# Fitting a minibinder to a Bacteroidota aldolase/epimerase protein

The target is a dihydroneopterin aldolase/epimerase domain-containing protein from Bacteroidota. The sequence here may be just one domain of it.

Target sequence: MLTVSLHGIRVVAPIGMYAIEKTEPNTFETDVDVWVRTEAGSAWPFIDYAIINRIVADAFTPDKETLEELVQQIHAAIKSAFADAEKIKVCIRKLHPRLDTPAAYSQVCWEG

Starting binder, 69 residues: NRAAEEFRLFIRAWAFRTLKRNPELREPEVFERFLEVFRRYSLLWGDRKGLSEEEAEEIIDEIIEELRQ

Predicted complex (target, then binder):
């Protein structure tokens, strides 16, 4: 099975539940993996990284409030663009989340 | 222009909802920083929707004026 990936797609956006995030926007990183079944004698599938990049960038609009919203929307858009995909995984990391104990990121993933 | 009207409604709704949910953003120094962020990301959104910079700036300026009242 062929996997085509674009990882570390970085977007800065004022998305989140807290007021500080509206004056100091968060940095997000997105990973997308697309699995395509390949068969002997079949045409080699083409998954365009540029389409993945555009879908991810376009999803970070000001009306989004949660990573769960973002990951579900990106997954659905990727599925629509590559209807023959066997599986799609989308992970979004919020870098340097505002927690009492420092963490490099928090992450939400959607796989299906 | 349908794109311009959709853009206006979208960024206006976002700005007013954000201020309603986060009243501390109305403090003078904080409010100016919020407006800078609002303008920056609204311009990016407008560009992605195919609006000219001038058209987007005009809409953004009108909404900022409304927010200051």
């Amino acid at each position: 099975m062929l996997t085509v990936s674009l990882h570390g797609i970085r977007v800065v956006a004022p998305i989140g539940m807290y007021a500080i995030e509206k004056t100091e926007p968060n940095t997000f990183e997105t990973d997308v993996d697309v699995w395509v079944r390949t068969e002997a004698g079949s045409a080699w599938p083409f998954i365009d990284y540029a389409i993945i990049n555009r879908i991810v960038a376009d999803a970070f609009t000001p009306d989004k409030e949660t990573l769960e919203e973002l990951v579900q929307q990106i997954h659905a858009a990727i599925k629509s663009a590559f209807a023959d995909a066997e599986k799609i995984k989308v992970c979004i990391r919020k870098l340097h989340p505002r927690l009492d104990t420092p963490a490099a990121y928090s992450q939400v993933c959607w796989e299906g | 222009n349908r794109a311009a009207e959709e853009f206006r409604l979208f960024i206006r709704a976002w700005a007013f909802r954000t201020l309603k949910r986060n009243p501390e953003l109305r403090e003078p120094e904080v409010f100016e920083r919020f407006l800078e962020v609002f303008r920056r990301y609204s311009l990016l959104w407008g560009d992605r929707k195919g609006l000219s910079e001038e058209e987007a700036e005009e809409i953004i300026d009108e909404i900022i004026e409304e927010l200051r009242q």

The target's site consists mostly of loops, with some helix and strand, and centres on two stretches: A13 to P25 and A57 to E65. The binder meets it with helix 1, helix 2 and the loop between them.

All structures and binding effects here come from computation rather than measurement. Each design makes replacements in the parent, the best design so far, and is compared with it.

## 1. F34K+R48L

Q: On binder helix 2, F34 rests against target K22, and R48 hydrogen-bonds to the backbone of target A57. Does F34K+R48L reduce the binder's affinity?

A: Yes, it greatly reduces predicted affinity, and the parent stays. No reliable pose emerges. Repulsion between lysines and the loss of arginine's hydrogen bond are both plausible causes.

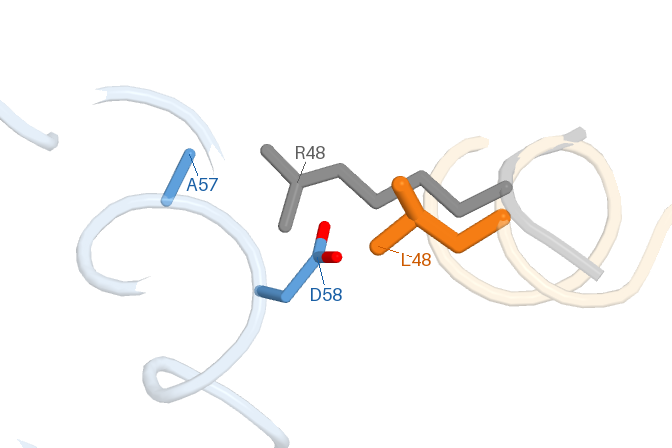
R48L overlaid on the parent's pose near target A57 and D58, with the old side chain gray, the new one orange and target residues blue. Only one of the repeated predictions is pictured each time, with dashes for its possible hydrogen bonds; the description keeps to bonds found in a majority of the models.

## 2. Y41A+L43E

Q: On binder helix 2, Y41 touches target V12, A13, P14 and P25 and hydrogen-bonds to V12's backbone. Binder L43 makes no lasting contact. Judge Y41A+L43E: does binding drop?

A: Yes, predicted binding drops sharply, so the parent is kept. The binder's placement becomes uncertain. Alanine probably leaves the ring's space empty, though the new glutamate may contribute.

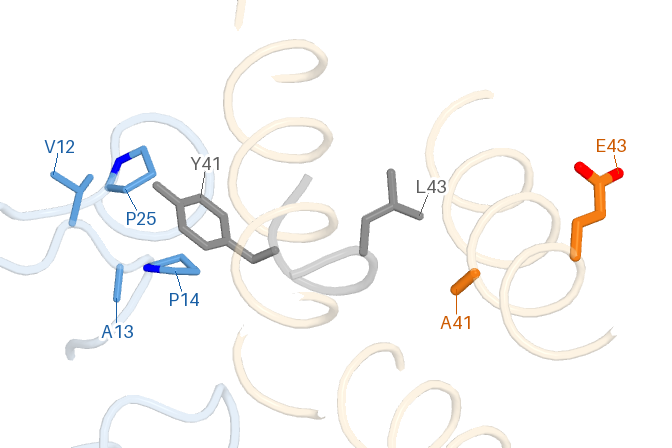
Y41A+L43E overlaid on the parent's pose, with target V12, A13, P14 and P25.

## 3. Y41L

Q: Binder Y41 lies against the same target patch of V12, A13, P14 and P25. What does Y41L do to affinity?

A: It lowers predicted affinity, and the parent stays. Without a dependable pose the reason is tentative, but hydrophobicity alone seems insufficient: leucine lacks a ring's reach and flat face.

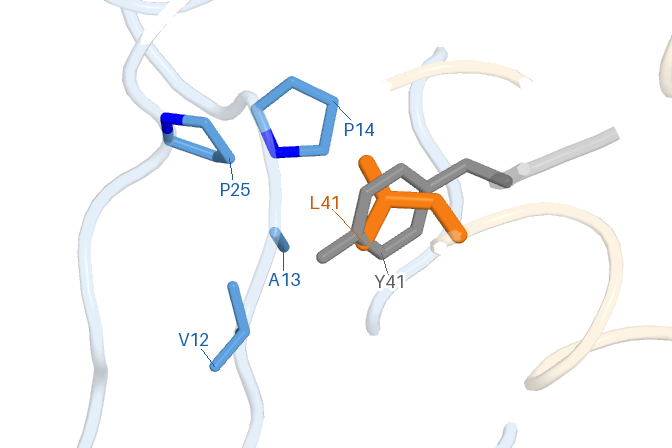
Y41L beside target V12, A13, P14 and P25.

## 4. W14Y

Q: W14, on binder helix 1, touches target P14 and P62 and hydrogen-bonds to P62's backbone. Is binding lost with W14Y?

A: No, predicted binding gains, and this design becomes the parent. Tyrosine keeps only the packing against target P62, while binder V37 loses touch with target K22. The smaller ring may fit more easily, but the contacts do not explain the gain.

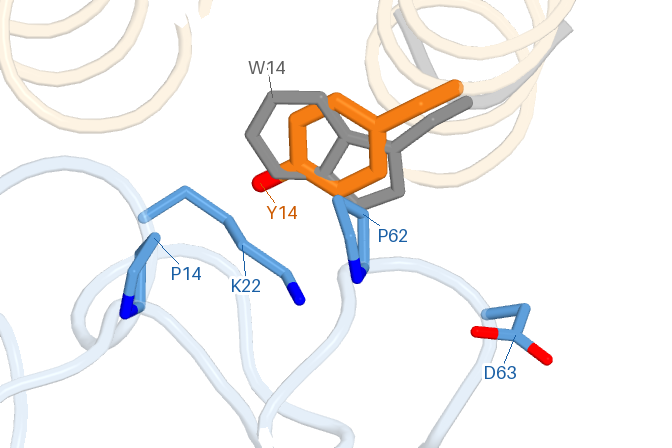
W14Y among target P14, K22, P62 and D63.

## 5. Y41F

Q: In this parent, binder Y41 touches target A13 and P14. Does Y41F reduce affinity?

A: No, it leaves predicted affinity about as is, and the parent keeps its tyrosine. Phenylalanine touches the same residues, suggesting that the ring matters more than the hydroxyl.

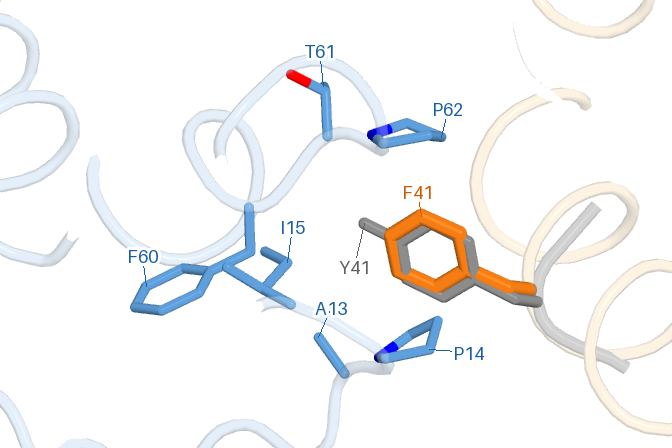
Y41F with target A13 to I15 and F60 to P62.

## 6. N22F+W45Y

Q: Binder loop residue N22 touches target A19, and W45 on helix 2 touches target P62. Judge N22F+W45Y: does binding drop?

A: No, predicted binding climbs, and both replacements carry forward. Binder F22 spreads across target Y18, A19 and K22, while binder Y45 and Y41 meet target T61. The loop's new ring probably buries more surface, although neither replacement is tested alone.

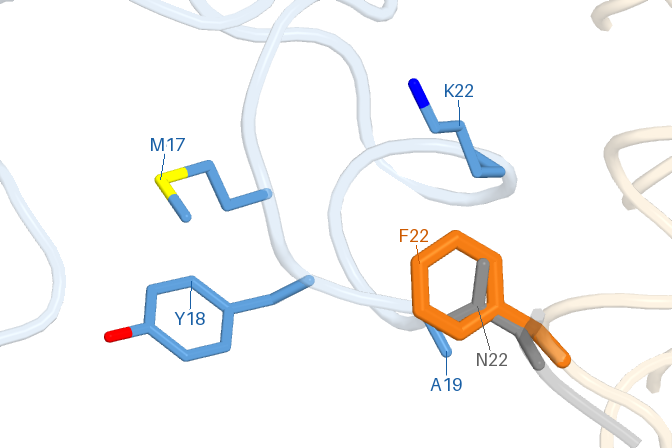
N22F beside target M17, Y18, A19 and K22.

## 7. R33N+V37D

Q: On binder helix 2, R33 touches target T23 and hydrogen-bonds to its backbone, while V37 sits against target P14, T23 and P25. What does R33N+V37D do to affinity?

A: It lowers predicted affinity severely, and the parent stays. No trustworthy pose remains. Burying aspartate's charge against prolines is probably costly, and asparagine may be too short to keep the hydrogen bond.

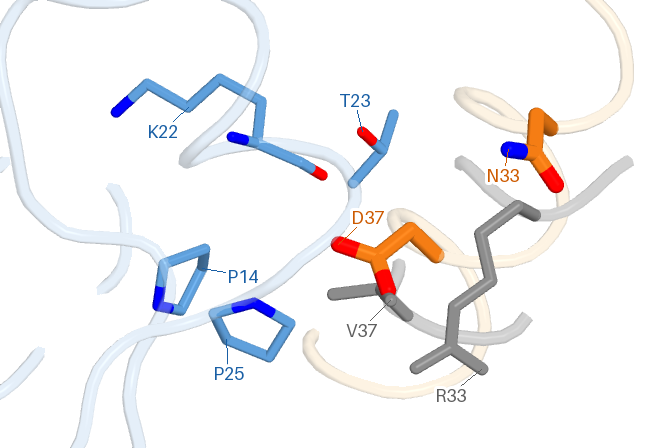
R33N+V37D with target P14, K22, T23 and P25.

## 8. L25E+R48Y

Q: Binder loop residue L25 touches target A19 and K22. Binder R48 touches target D58 and hydrogen-bonds to target A57's backbone. Is binding lost with L25E+R48Y?

A: Yes, predicted binding declines steeply, and the parent is retained. The pose is unresolved. Glutamate may spoil a nonpolar contact, while tyrosine removes a positive charge beside an aspartate.

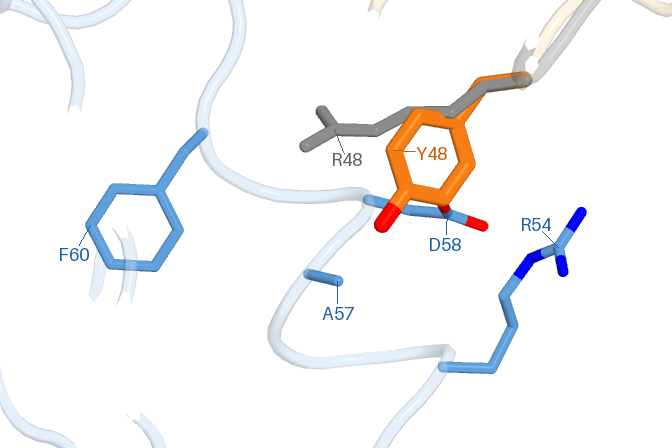
R48Y overlaid on the parent's pose, with target R54, A57, D58 and F60.

## 9. R21H+E24M

Q: R21, on binder helix 1, forms a salt bridge with target E65, and binder loop residue E24 touches target A19. Does R21H+E24M reduce affinity?

A: Yes, it greatly reduces predicted affinity, so the parent stays. Methionine still touches target A19, but histidine finds no lasting partner. The lost bridge is the likelier cause, and it is not offset by binder Y45 reaching target P62 or binder R48 bridging to target D58.

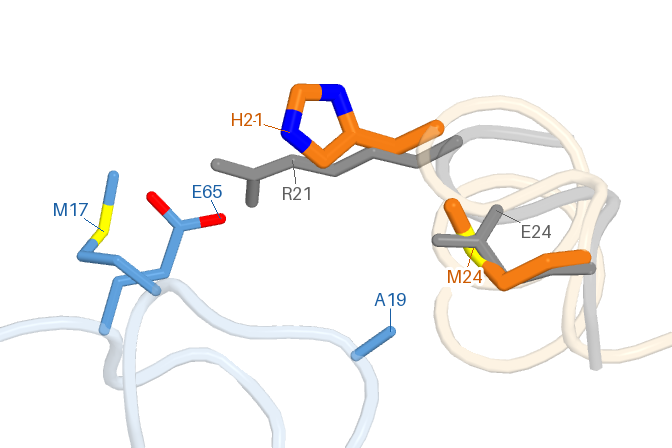
R21H+E24M near target M17, A19 and E65.

## 10. F10K+Y41F

Q: F10, on binder helix 1, touches target P62. Binder Y41 now touches target A13, P14, T61 and P62 and hydrogen-bonds to target F60's backbone. Judge F10K+Y41F: does binding drop?

A: No, predicted binding climbs, making this the parent. Binder K10 forms a salt bridge with target D63, and binder F41 nestles against target P14, F60, T61 and P62. Binder R17 and R48 gain bridges to target E65 and D58 respectively, and binder Y45 reaches target P62. Since Y41F alone is about neutral in an earlier parent, better charge pairing may explain the gain.

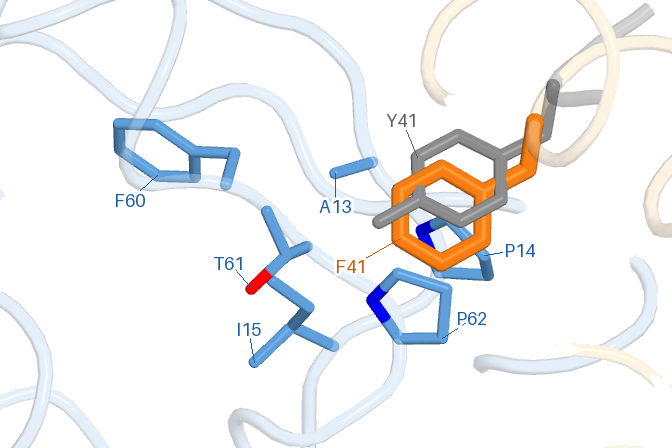
Y41F amid target A13 to I15 and F60 to P62.

## 11. R21G+R33N

Q: Binder R21 bridges to target E65, and binder R33 touches target T23. What does R21G+R33N do to affinity?

A: It lowers predicted affinity, leaving the parent in place. Asparagine still touches target T23, but glycine gives up the bridge and may loosen the helix. As in design 9, losing binder R21 is a plausible cause, though not an isolated one.

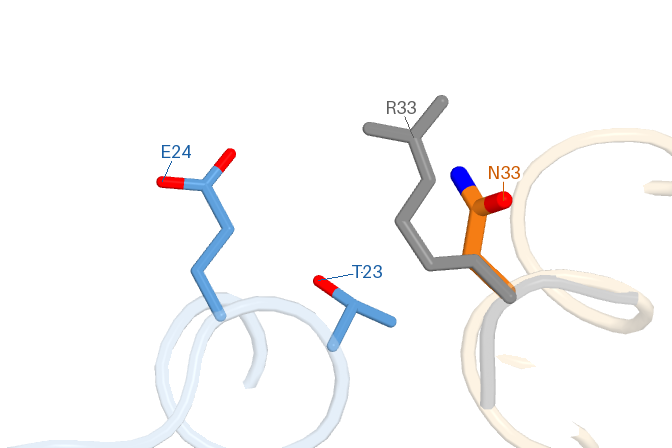
R33N beside target T23 and E24.

## 12. R17E+L25Y

Q: R17, on binder helix 1, bridges to target E65, and binder L25 touches target A19 and K22. Is binding lost with R17E+L25Y?

A: Yes, predicted binding declines sharply, and the parent stays. The binder cannot be placed reliably. Reversing the charge probably repels target E65, and tyrosine may crowd the loop.

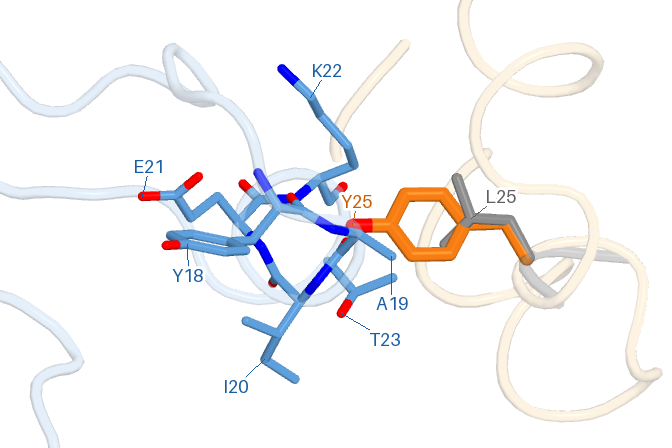
L25Y overlaid on the parent's pose, with target Y18 through T23.

## 13. Y14R+R33F

Q: Binder Y14 rests on target P62, and binder R33 on target T23. Does Y14R+R33F reduce affinity?

A: Yes, it greatly reduces predicted affinity, and the parent is kept. Both contacts survive, and binder R14 even hydrogen-bonds to the backbones of target P14, P62 and K64. However, it brings a positive charge close to target K22. Binder K10 also loses its bridge to target D63, and binder R48 its hydrogen bond to target F60's backbone. Repulsion and these losses may outweigh the new bonds.

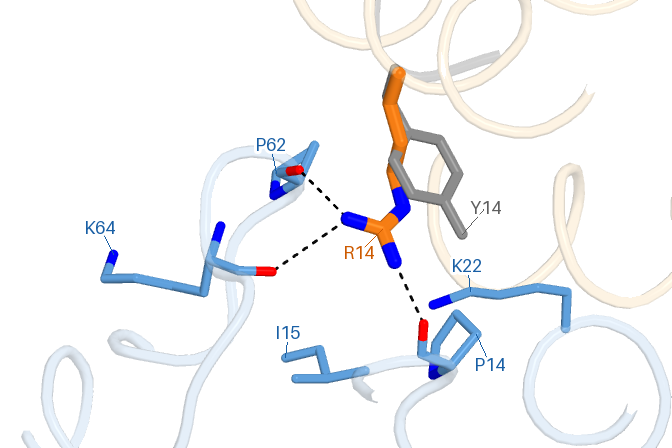
Y14R among target P14, I15, K22, P62 and K64.

## 14. T18N

Q: T18, on binder helix 1, touches target K22. Judge T18N: does binding drop?

A: No, predicted binding climbs, and this becomes the parent. Asparagine keeps that contact. Binder Y14, R17 and R33 gain hydrogen bonds to the backbones of target P14, P62 and T23 respectively, while binder K10 loses its bridge to target D63. The benefit seems indirect, perhaps from a small shift in how the binder sits.

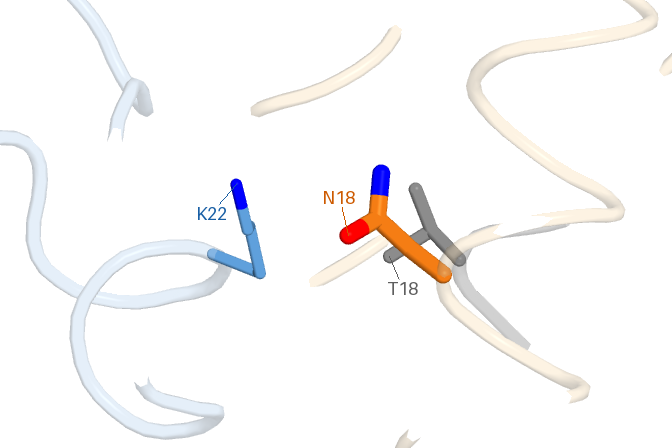
T18N beside target K22.

## 15. K10Q+R48A

Q: Binder K10 now only grazes target P62 and D63, while binder R48 lies against target D58 in a salt bridge. What does K10Q+R48A do to affinity?

A: It lowers predicted affinity severely, so the parent stays. No convincing pose emerges. Both replacements remove positive charge near acidic residues, and the more engaged arginine is probably the greater loss.

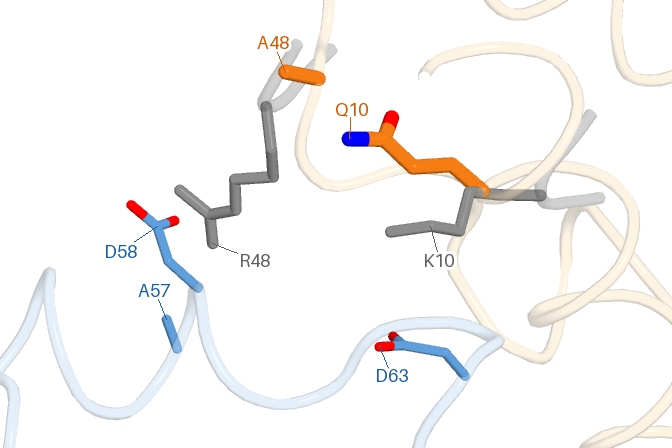
K10Q+R48A overlaid on the parent's pose, with target A57, D58 and D63.

## 16. N18H+F41H

Q: Binder N18 touches target K22, and binder F41 fits against target P14, I15, F60, T61 and P62. Is binding lost with N18H+F41H?

A: Yes, predicted binding declines steeply, and the parent remains. The pose is uncertain. Histidine may be too polar for phenylalanine's largely nonpolar surroundings, or too bulky in asparagine's place.

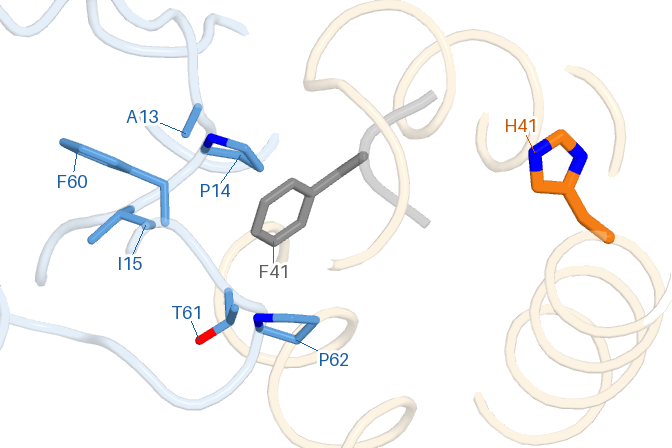
F41H overlaid on the parent's pose, with target A13 to I15 and F60 to P62.

## 17. N18Q+F34D

Q: Binder N18 and F34 both touch target K22. Does N18Q+F34D reduce affinity?

A: Yes, it greatly reduces predicted affinity, and the parent stays. There is no dependable pose to inspect. Aspartate could pair with lysine, but this result and design 1 suggest that covering the lysine's hydrocarbon stem matters more. Glutamine's extra length may also hurt.

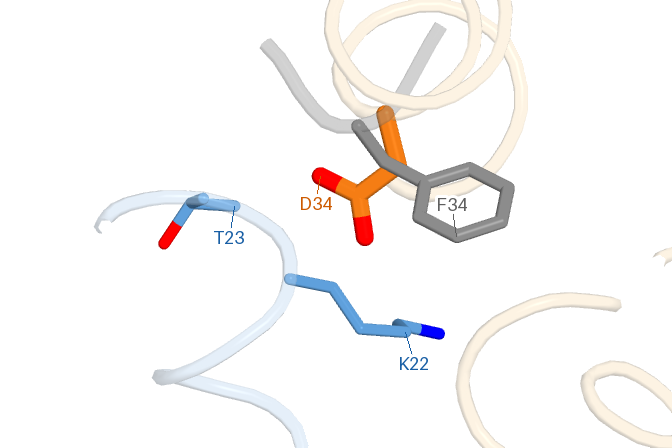
F34D beside target K22 and T23.

## What the predictions favor

The best is design 14, which carries F10K+W14Y+T18N+N22F+Y41F+W45Y and is predicted to bind far better than the start, with a confidently modelled interface.

Final sequence: NRAAEEFRLKIRAYAFRNLKRFPELREPEVFERFLEVFRRFSLLYGDRKGLSEEEAEEIIDEIIEELRQ

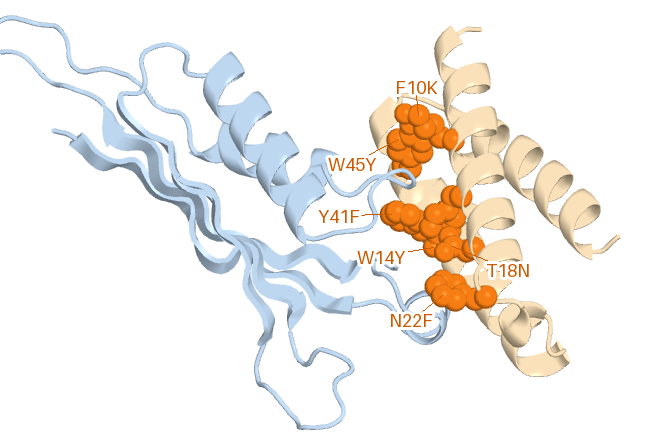
The whole final complex, with the target pale blue, the binder pale orange and side chains that differ from the start as orange spheres.

At the centre, the predictions favor phenylalanine or tyrosine at binder position 41, between the target's two stretches. Tyrosine is preferred to tryptophan at binder position 14, beside target P62. Binder F22 and Y45 are favored as a pair, and asparagine beats threonine at binder position 18.

Around these, the predictions favor nonpolar side chains at binder L25, F34 and V37, which together cover target P14, A19, K22, T23 and P25. They also favor arginines facing acids: binder R17 and R21 for target E65, and binder R48 for target D58. These preferences come from paired replacements, so each is less certain individually.

Replacements to avoid in the binder appear to be an aliphatic residue or histidine at 41, charges at 25, 34 or 37, positive charge close to target K22, and anything that removes those arginines.